# Stepwise substitutions in an antibody Fv against a Roadblock/LAMTOR2 domain protein

Target, a Roadblock/LAMTOR2 domain-containing protein from Chloroflexota: MSTKNHRTTGSTPSPSLQRILEQARNKGGFQVSVLTSTEGLPIITTPSTYNSDLASAMVALLQKVSNEAQRQLGMSEVDEVTIRGRDHTRLVCRRIIVAEDELILVAIVPPGHAYRRVMNWAVREIRRALS

Starting Fv: VH: QVQLKESGPGLVAPSQSLSITCTVSGFSLTSYGVHWVRQPPGKGLEWLGVIKVKGGTNYNSALMSRLSINRDNSKSQVFLKLNSLQTDDTAIYYCARLPSLSIFYFDYWGQGTLVTVSA VL: DIQMTQSPASLSASVGETVTITCRASENINFIVAWYQHKQGKSPQLLVYNNNKLAEGVPSRFSGSGSGTQFSLKINSLQPEDFGSYYCQHFDFPELTFGGGTKLEIK

Computed backbone of the complex, before any changes:
Amino acid sequence: MSTKNHRTTGSTPSPSLQRILEQARNKGGFQVSVLTSTEGLPIITTPSTYNSDLASAMVALLQKVSNEAQRQLGMSEVDEVTIRGRDHTRLVCRRIIVAEDELILVAIVPPGHAYRRVMNWAVREIRRALS
Amino acid sequence: QVQLKESGPGLVAPSQSLSITCTVSGFSLTSYGVHWVRQPPGKGLEWLGVIKVKGGTNYNSALMSRLSINRDNSKSQVFLKLNSLQTDDTAIYYCARLPSLSIFYFDYWGQGTLVTVSA
Amino acid sequence: DIQMTQSPASLSASVGETVTITCRASENINFIVAWYQHKQGKSPQLLVYNNNKLAEGVPSRFSGSGSGTQFSLKINSLQPEDFGSYYCQHFDFPELTFGGGTKLEIK
């Protein structure tokens, strides 16, 4: 008697962060997706050939905007910054907090593409993979 | 001061199970993930798996059918279990700490414990 | 998944020489690579992280570099304490991959 195809019931490995960012980019039609540290160190860049200087610039901008919005306007901690250019390209920066760590998800969204549902999905998947 | 220390059985027979305890001090298991790495004699380092800050685990796919990692946060202990031992499971076993999800290296390692699997 | 091929597997060199160890990824990867020194009977010690940043207390004769699929650890002016094994590591959370190692022996 053969027992091939027998499977254990148990945890399946979470998809890697690379896979999650690639899926987000495909689902949202994003030009670029980057997961970065709060110091601007790129962790995952999709496409992998993208120069990650954007990550440092966006992190610096997020921190500055967050600080000023909290200090000057009394906002709660900022968790999202969106910058829209004249050509309607959006740079979207989303803060992700897991336990005592913080990561930043950055996307470049071309004109005509919605991003919010995909970004929310990606944040949930990243949180799940890190927990 | 951060420390990790492995404690294992030394000698185990094939087909039995290996249990190793990593006792940590100087940090909370709810704040830092703990990874397991082994080195067979004459070979390189092999990552085994991780227990993450909220208790989730990931395993090396080559070993995942035989491997489990658990912890007791109140005792500051992480447990490695490897079932159905074979002689090529002989190795020095290390536990190691990942300091942050944005810093991708192990900052503290245990001293390692040798486990020999022989009949 | 990503494989890290480390070369050479074994290297003989004299004190005062300069050596380079390379690690090649099976795919064009993000550039988070760490390097460890591992001496027999001791735990691994971090040398370089994030491709090219020295860990605290590591002598400046160590340096890391690389991009794309190829990463290197360079050791200038070898000292007697530098002999041992060296490993690269790539991290694609939740998975980690070590290179196969390089044993650096005194000539």

Initially, the heavy chain meets the target around Val98–Asp101, Ile43 and the C-terminal Ala129–Ser131, while the light chain reaches Ser16, Leu17 and Leu41. All complexes are modelled, and all binding outcomes are predicted from them, not measured.

Numbering is sequential along each chain, and residues without a chain label belong to the target. Each step modifies the parent sequence, the best design so far, which stays in place unless a variant improves on it.

## Step 1: heavy-chain S100Q, light-chain F31M

Heavy-chain Ser100 (CDR-H3) hydrogen-bonds to Asp101, while light-chain Phe31 (CDR-L1) has no persistent contact. The S100Q/F31M variant shows poorer predicted binding. It cannot be placed reliably on the target, so the cause is unresolved.

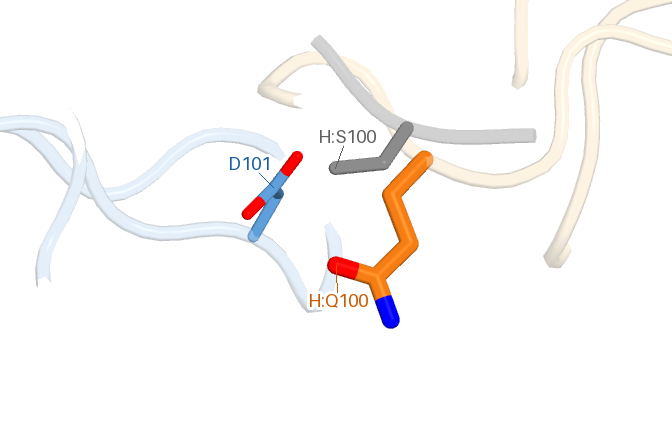
Heavy-chain S100Q near Asp101, with the old side chain gray, the new one orange and the target blue. In every panel, a dashed line is a polar contact in that particular model; the text goes by what most predictions agree on, which may be fewer bonds.

## Step 2: light-chain I32N and L96V

Light-chain Ile32 (CDR-L1) rests against Leu41, while light-chain Leu96 (CDR-L3) makes no lasting contact. Once I32N and L96V are made, the binder is predicted to grip more tightly than the parent sequence. Both are retained.

The binder shifts, and light-chain Asn32 hydrogen-bonds to the Ile43 backbone, while light-chain Asn30 bonds to Thr45. An amide plausibly suits this strand's exposed backbone, although neither substitution is tested alone.

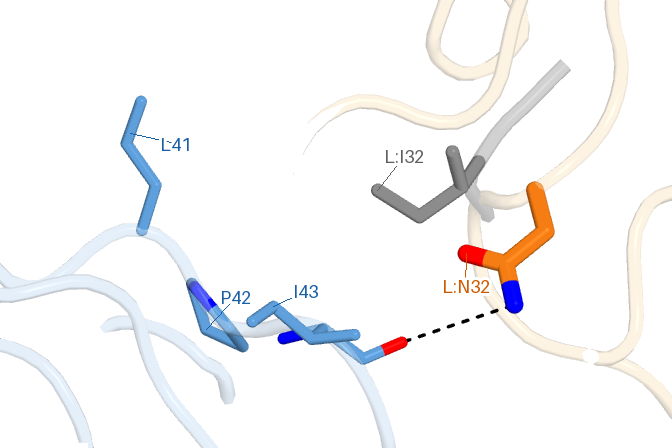
Light-chain I32N with Leu41, Pro42 and Ile43.

## Step 3: heavy-chain N58Y and F104I

Heavy-chain Asn58 (CDR-H2) grazes Ser14, and heavy-chain Phe104 (CDR-H3) lies against Ile43. N58Y with F104I is expected to weaken binding greatly. The tyrosine only brushes Arg7 and Ser14, and the isoleucine hardly reaches Ile43. Reduced packing may contribute.

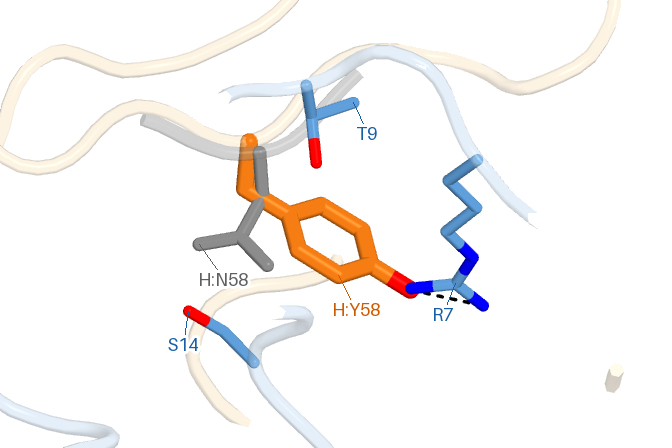
Heavy-chain N58Y with Arg7, Thr9 and Ser14.

## Step 4: heavy-chain G55F, light-chain F31Y

Heavy-chain Gly55 (CDR-H2) shares a backbone hydrogen bond with Ser131, and light-chain Phe31 now contacts Pro42 and Thr45. The G55F/F31Y variant shows much poorer predicted binding.

The new phenylalanine meets Arg128 and Ser131, and the tyrosine meets Leu41 and Pro42. The binder moves, losing heavy-chain hydrogen bonds to Glu100 and Ala129, perhaps to accommodate the added bulk.

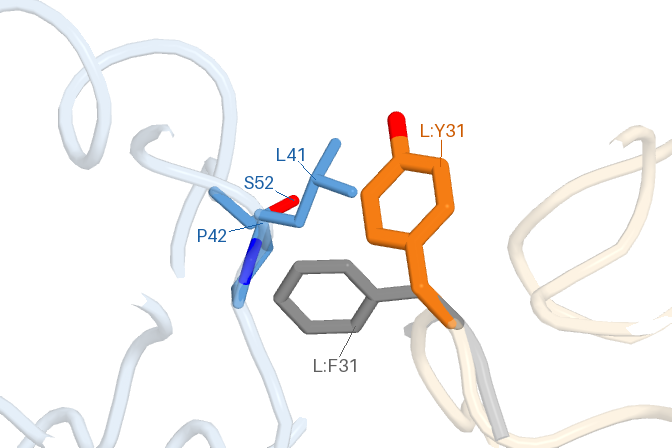
Light-chain F31Y with Leu41, Pro42 and Ser52, the old binder superimposed on the new pose.

## Step 5: light-chain F93A and E95L

In CDR-L3, light-chain Phe93 touches Leu17 and Leu130 and pairs with the Leu17 backbone, while light-chain Glu95 has no stable contact. With F93A and E95L, the modelled grip is tighter than that of the parent sequence. Both carry forward.

The alanine preserves both Leu17 interactions, and the leucine settles against Ser16. Heavy-chain Lys52 gains Arg128 and Leu130, and light-chain Glu27 bonds to Gln18. Removing the ring may make room near Leu130, though the two effects cannot be separated.

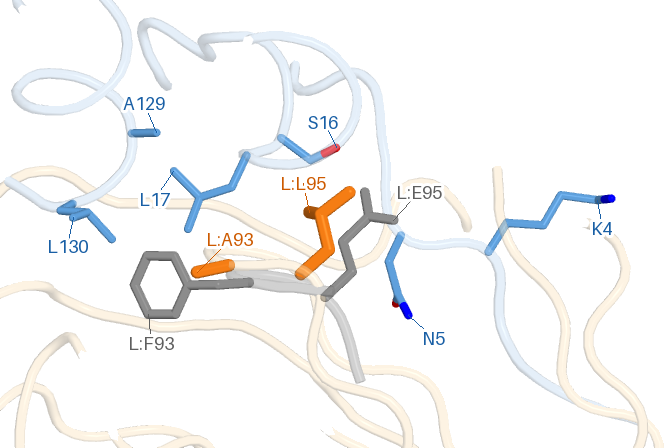
Light-chain F93A and E95L with Ser16, Leu17, Ala129 and Leu130.

## Step 6: heavy-chain S100A, light-chain D92P

Heavy-chain Ser100 now only skims Asp101. Light-chain Asp92 (CDR-L3) hydrogen-bonds to Ser16 and the backbone of Leu17 and Gln18. S100A with D92P is expected to weaken binding sharply, and no dependable complex emerges. Proline cannot reproduce the carboxylate's hydrogen bonds, a likely contributor.

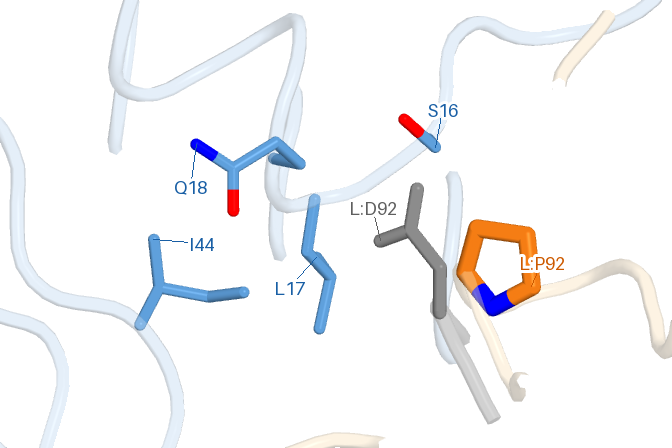
Light-chain D92P with Ser16, Leu17, Gln18 and Ile44.

## Step 7: heavy-chain K52E and F104Y

Heavy-chain Lys52 (CDR-H2) bonds to the Arg128 and Ala129 backbone, and heavy-chain Phe104 contacts Ile43. The K52E/F104Y variant shows poorer computed binding.

The tyrosine keeps Ile43, but the glutamate loses both hydrogen bonds while still touching Leu130 and Ser131. Carbonyls at a helix's C-terminal end probably prefer a positively charged donor.

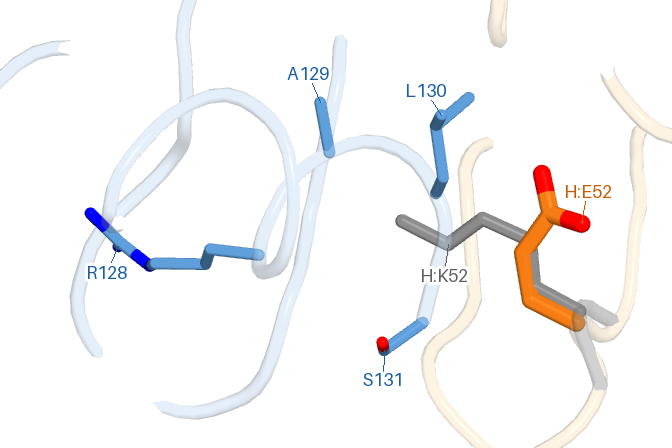
Heavy-chain K52E with Arg128, Ala129, Leu130 and Ser131.

## Step 8: light-chain P94F

Light-chain Pro94 (CDR-L3) sits against Ser16. Once P94F is made, the binder is predicted to hold the target far more loosely.

The phenylalanine merely grazes Ala129. Heavy-chain Lys52 loses Arg128 and Leu130, and light-chain Glu27 loses its Gln18 bond. The compact, rigid proline probably shapes the loop to fit.

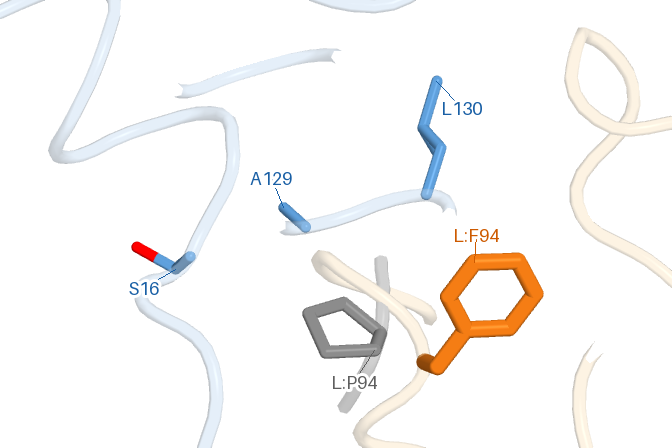
Light-chain P94F with Ser16, Ala129 and Leu130.

## Step 9: heavy-chain L101Y, light-chain D92A

Heavy-chain Leu101 (CDR-H3) contacts Val98 and Asp101, and light-chain Asp92 binds Ser16–Gln18. L101Y with D92A is expected to weaken binding substantially.

The tyrosine keeps the leucine's contacts and adds Leu130, but the alanine only brushes Ser16. The binder shifts, breaking the salt bridge from light-chain Glu27 to Arg19. The lost polar contacts apparently outweigh the gains.

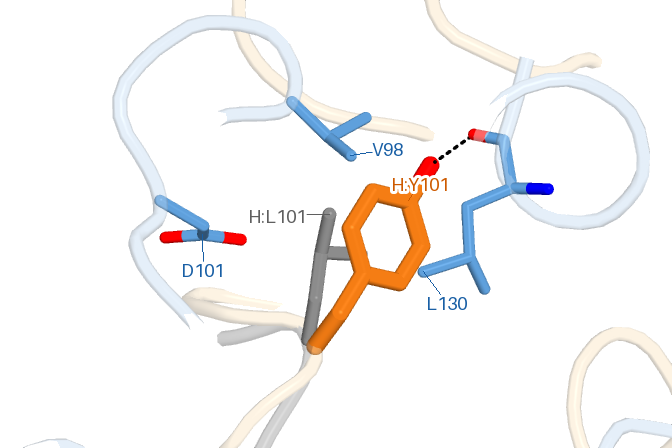
Heavy-chain L101Y with Val98, Asp101 and Leu130.

## Step 10: heavy-chain F104G, light-chain L95I

Heavy-chain Phe104 touches Ile43, and light-chain Leu95 touches Ser16. The F104G/L95I variant shows essentially unchanged predicted binding and is not adopted.

The glycine loses Ile43, and the isoleucine scarcely reaches Ser16. The contacts do not explain this tolerance, which argues against lost Ile43 packing as the main cause in step 3.

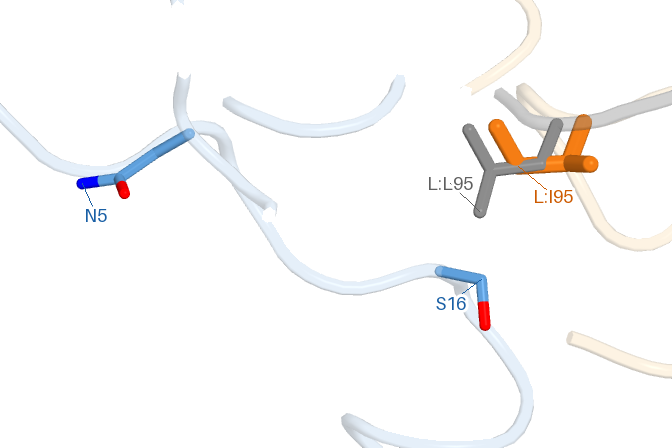
Light-chain L95I with Asn5 and Ser16.

## Step 11: heavy-chain S102T, light-chain D92N

Heavy-chain Ser102 (CDR-H3) contacts Ser37, and light-chain Asp92 bonds to Ser16–Gln18. With S102T and D92N, the predicted grip is looser than that of the parent sequence.

The threonine meets Ile43 and Leu103. The asparagine preserves the hydrogen bonds but loses packing against Gln18. Charge may matter beside the backbone NH groups that begin this helix, although the threonine could also be responsible.

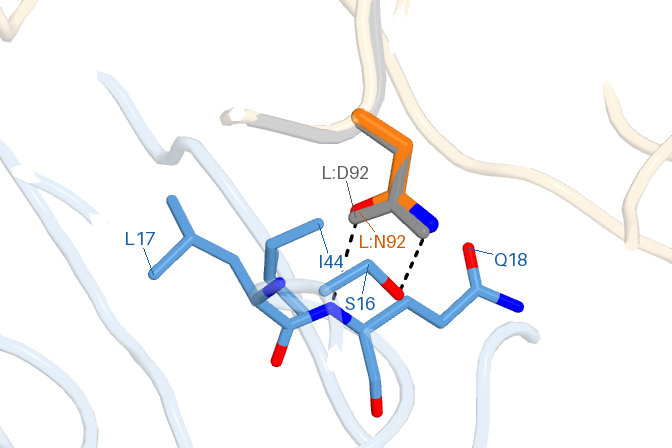
Light-chain D92N with Ser16, Leu17, Gln18 and Ile44.

## Step 12: heavy-chain N58Y

Heavy-chain Asn58 now lightly touches Pro13. N58Y alone is expected to weaken binding.

The tyrosine only skims Pro13 and Ser14, while heavy-chain Lys52 and Gly56 lose hydrogen bonds to Ala129 and Ser131, respectively. The ring appears to unsettle CDR-H2 with little compensation.

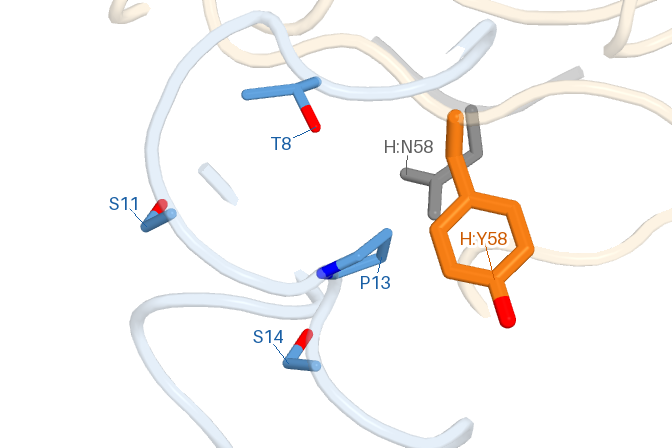
Heavy-chain N58Y with Thr8, Ser11, Pro13 and Ser14.

## Step 13: heavy-chain G33T

Heavy-chain Gly33 (CDR-H1) has no consistent target contact. The G33T variant shows better predicted binding and becomes the parent sequence.

The threonine only grazes Leu130, so its benefit is probably indirect. The binder repositions, and heavy-chain Lys52, Val53 and Ser100 gain hydrogen bonds to Ser14, Ser131 and Asp101, respectively. These replace some earlier CDR-H2 contacts with the C-terminus.

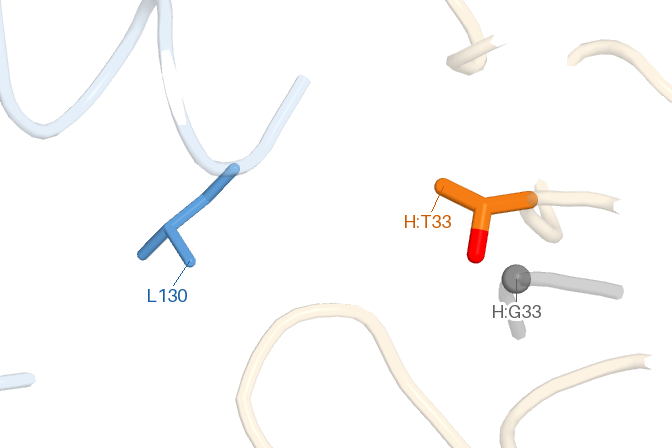
Heavy-chain G33T with Leu130.

## Step 14: heavy-chain K54E and L101S

Heavy-chain Lys54 (CDR-H2) pairs with the Ser131 backbone. Heavy-chain Leu101 covers Val98 and bonds through its backbone to Asp101. Once K54E and L101S are made, the modelled grip is far looser.

The glutamate hardly touches Ser131, and the serine bonds to Asp101 but leaves Val98 as the binder shifts. Repulsion from the terminal carboxylate and lost hydrophobic contact may both contribute.

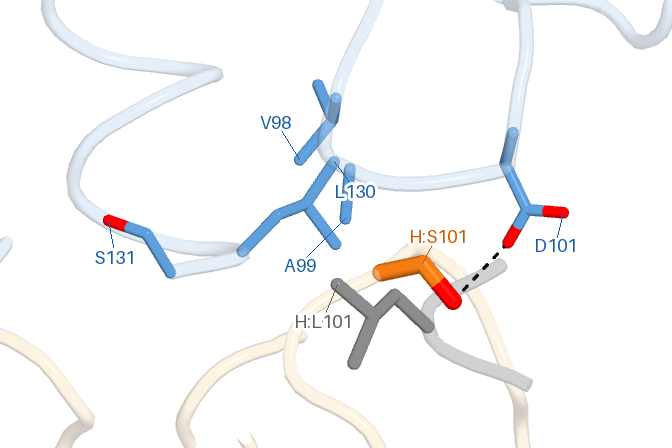
Heavy-chain L101S with Val98, Ala99, Asp101, Leu130 and Ser131.

## Step 15: heavy-chain T57M, light-chain D92V

Heavy-chain Thr57 (CDR-H2) brushes Pro13, and light-chain Asp92 retains its bonds to Ser16–Gln18. T57M with D92V is expected to weaken binding severely.

The methionine finds no regular partner. The valine contacts Leu17 and Ile44, but this packing seems a poor exchange for the aspartate's hydrogen bonds.

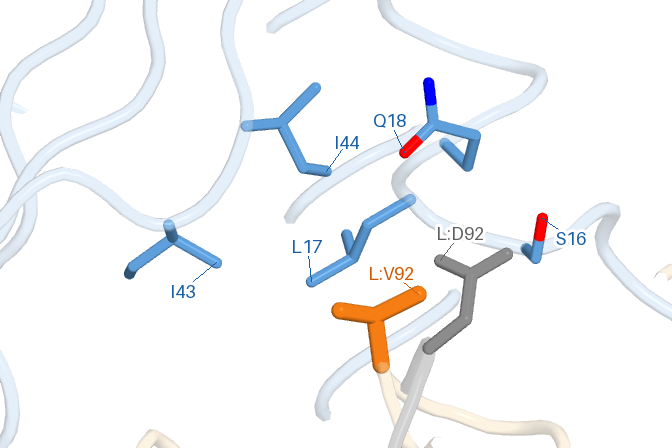
Light-chain D92V with Ser16, Leu17, Gln18, Ile43 and Ile44.

## Final design and target preferences

The best design combines heavy-chain G33T with light-chain I32N, F93A, E95L and L96V. Its interface is modelled confidently, and its predicted binding far exceeds that of the starting Fv.

Final Fv: VH: QVQLKESGPGLVAPSQSLSITCTVSGFSLTSYTVHWVRQPPGKGLEWLGVIKVKGGTNYNSALMSRLSINRDNSKSQVFLKLNSLQTDDTAIYYCARLPSLSIFYFDYWGQGTLVTVSA VL: DIQMTQSPASLSASVGETVTITCRASENINFNVAWYQHKQGKSPQLLVYNNNKLAEGVPSRFSGSGSGTQFSLKINSLQPEDFGSYYCQHFDAPLVTFGGGTKLEIK

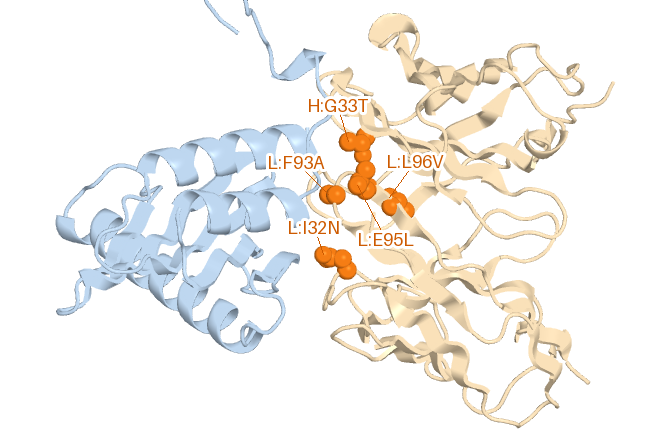
The final complex, with the target pale blue, the binder pale orange and substituted side chains as orange spheres.

At Ser16–Gln18, the predictions favor light-chain Asp92 followed by small Ala93, rigid Pro94 and nonpolar Leu95. Every variant replacing that aspartate fares worse, although each carries a second substitution. Along Pro42–Thr45, they favor light-chain Phe31 for packing and light-chain Asn32 for backbone hydrogen bonding.

In the heavy chain, the predictions favor Lys52 and Lys54 at the target's C-terminus, and a hydrophobic Leu101 between small, polar Ser100 and Ser102 at the target's Val98 and Asp101. Heavy-chain Thr33 helps, apparently indirectly, while heavy-chain Phe104 seems dispensable in at least one context.

The predictions disfavor aromatic rings at light-chain 94 and heavy-chain 58. On evidence from paired substitutions only, they also argue against bulk at heavy-chain 55, acidic residues facing the C-terminus, and nonpolar residues at light-chain 92.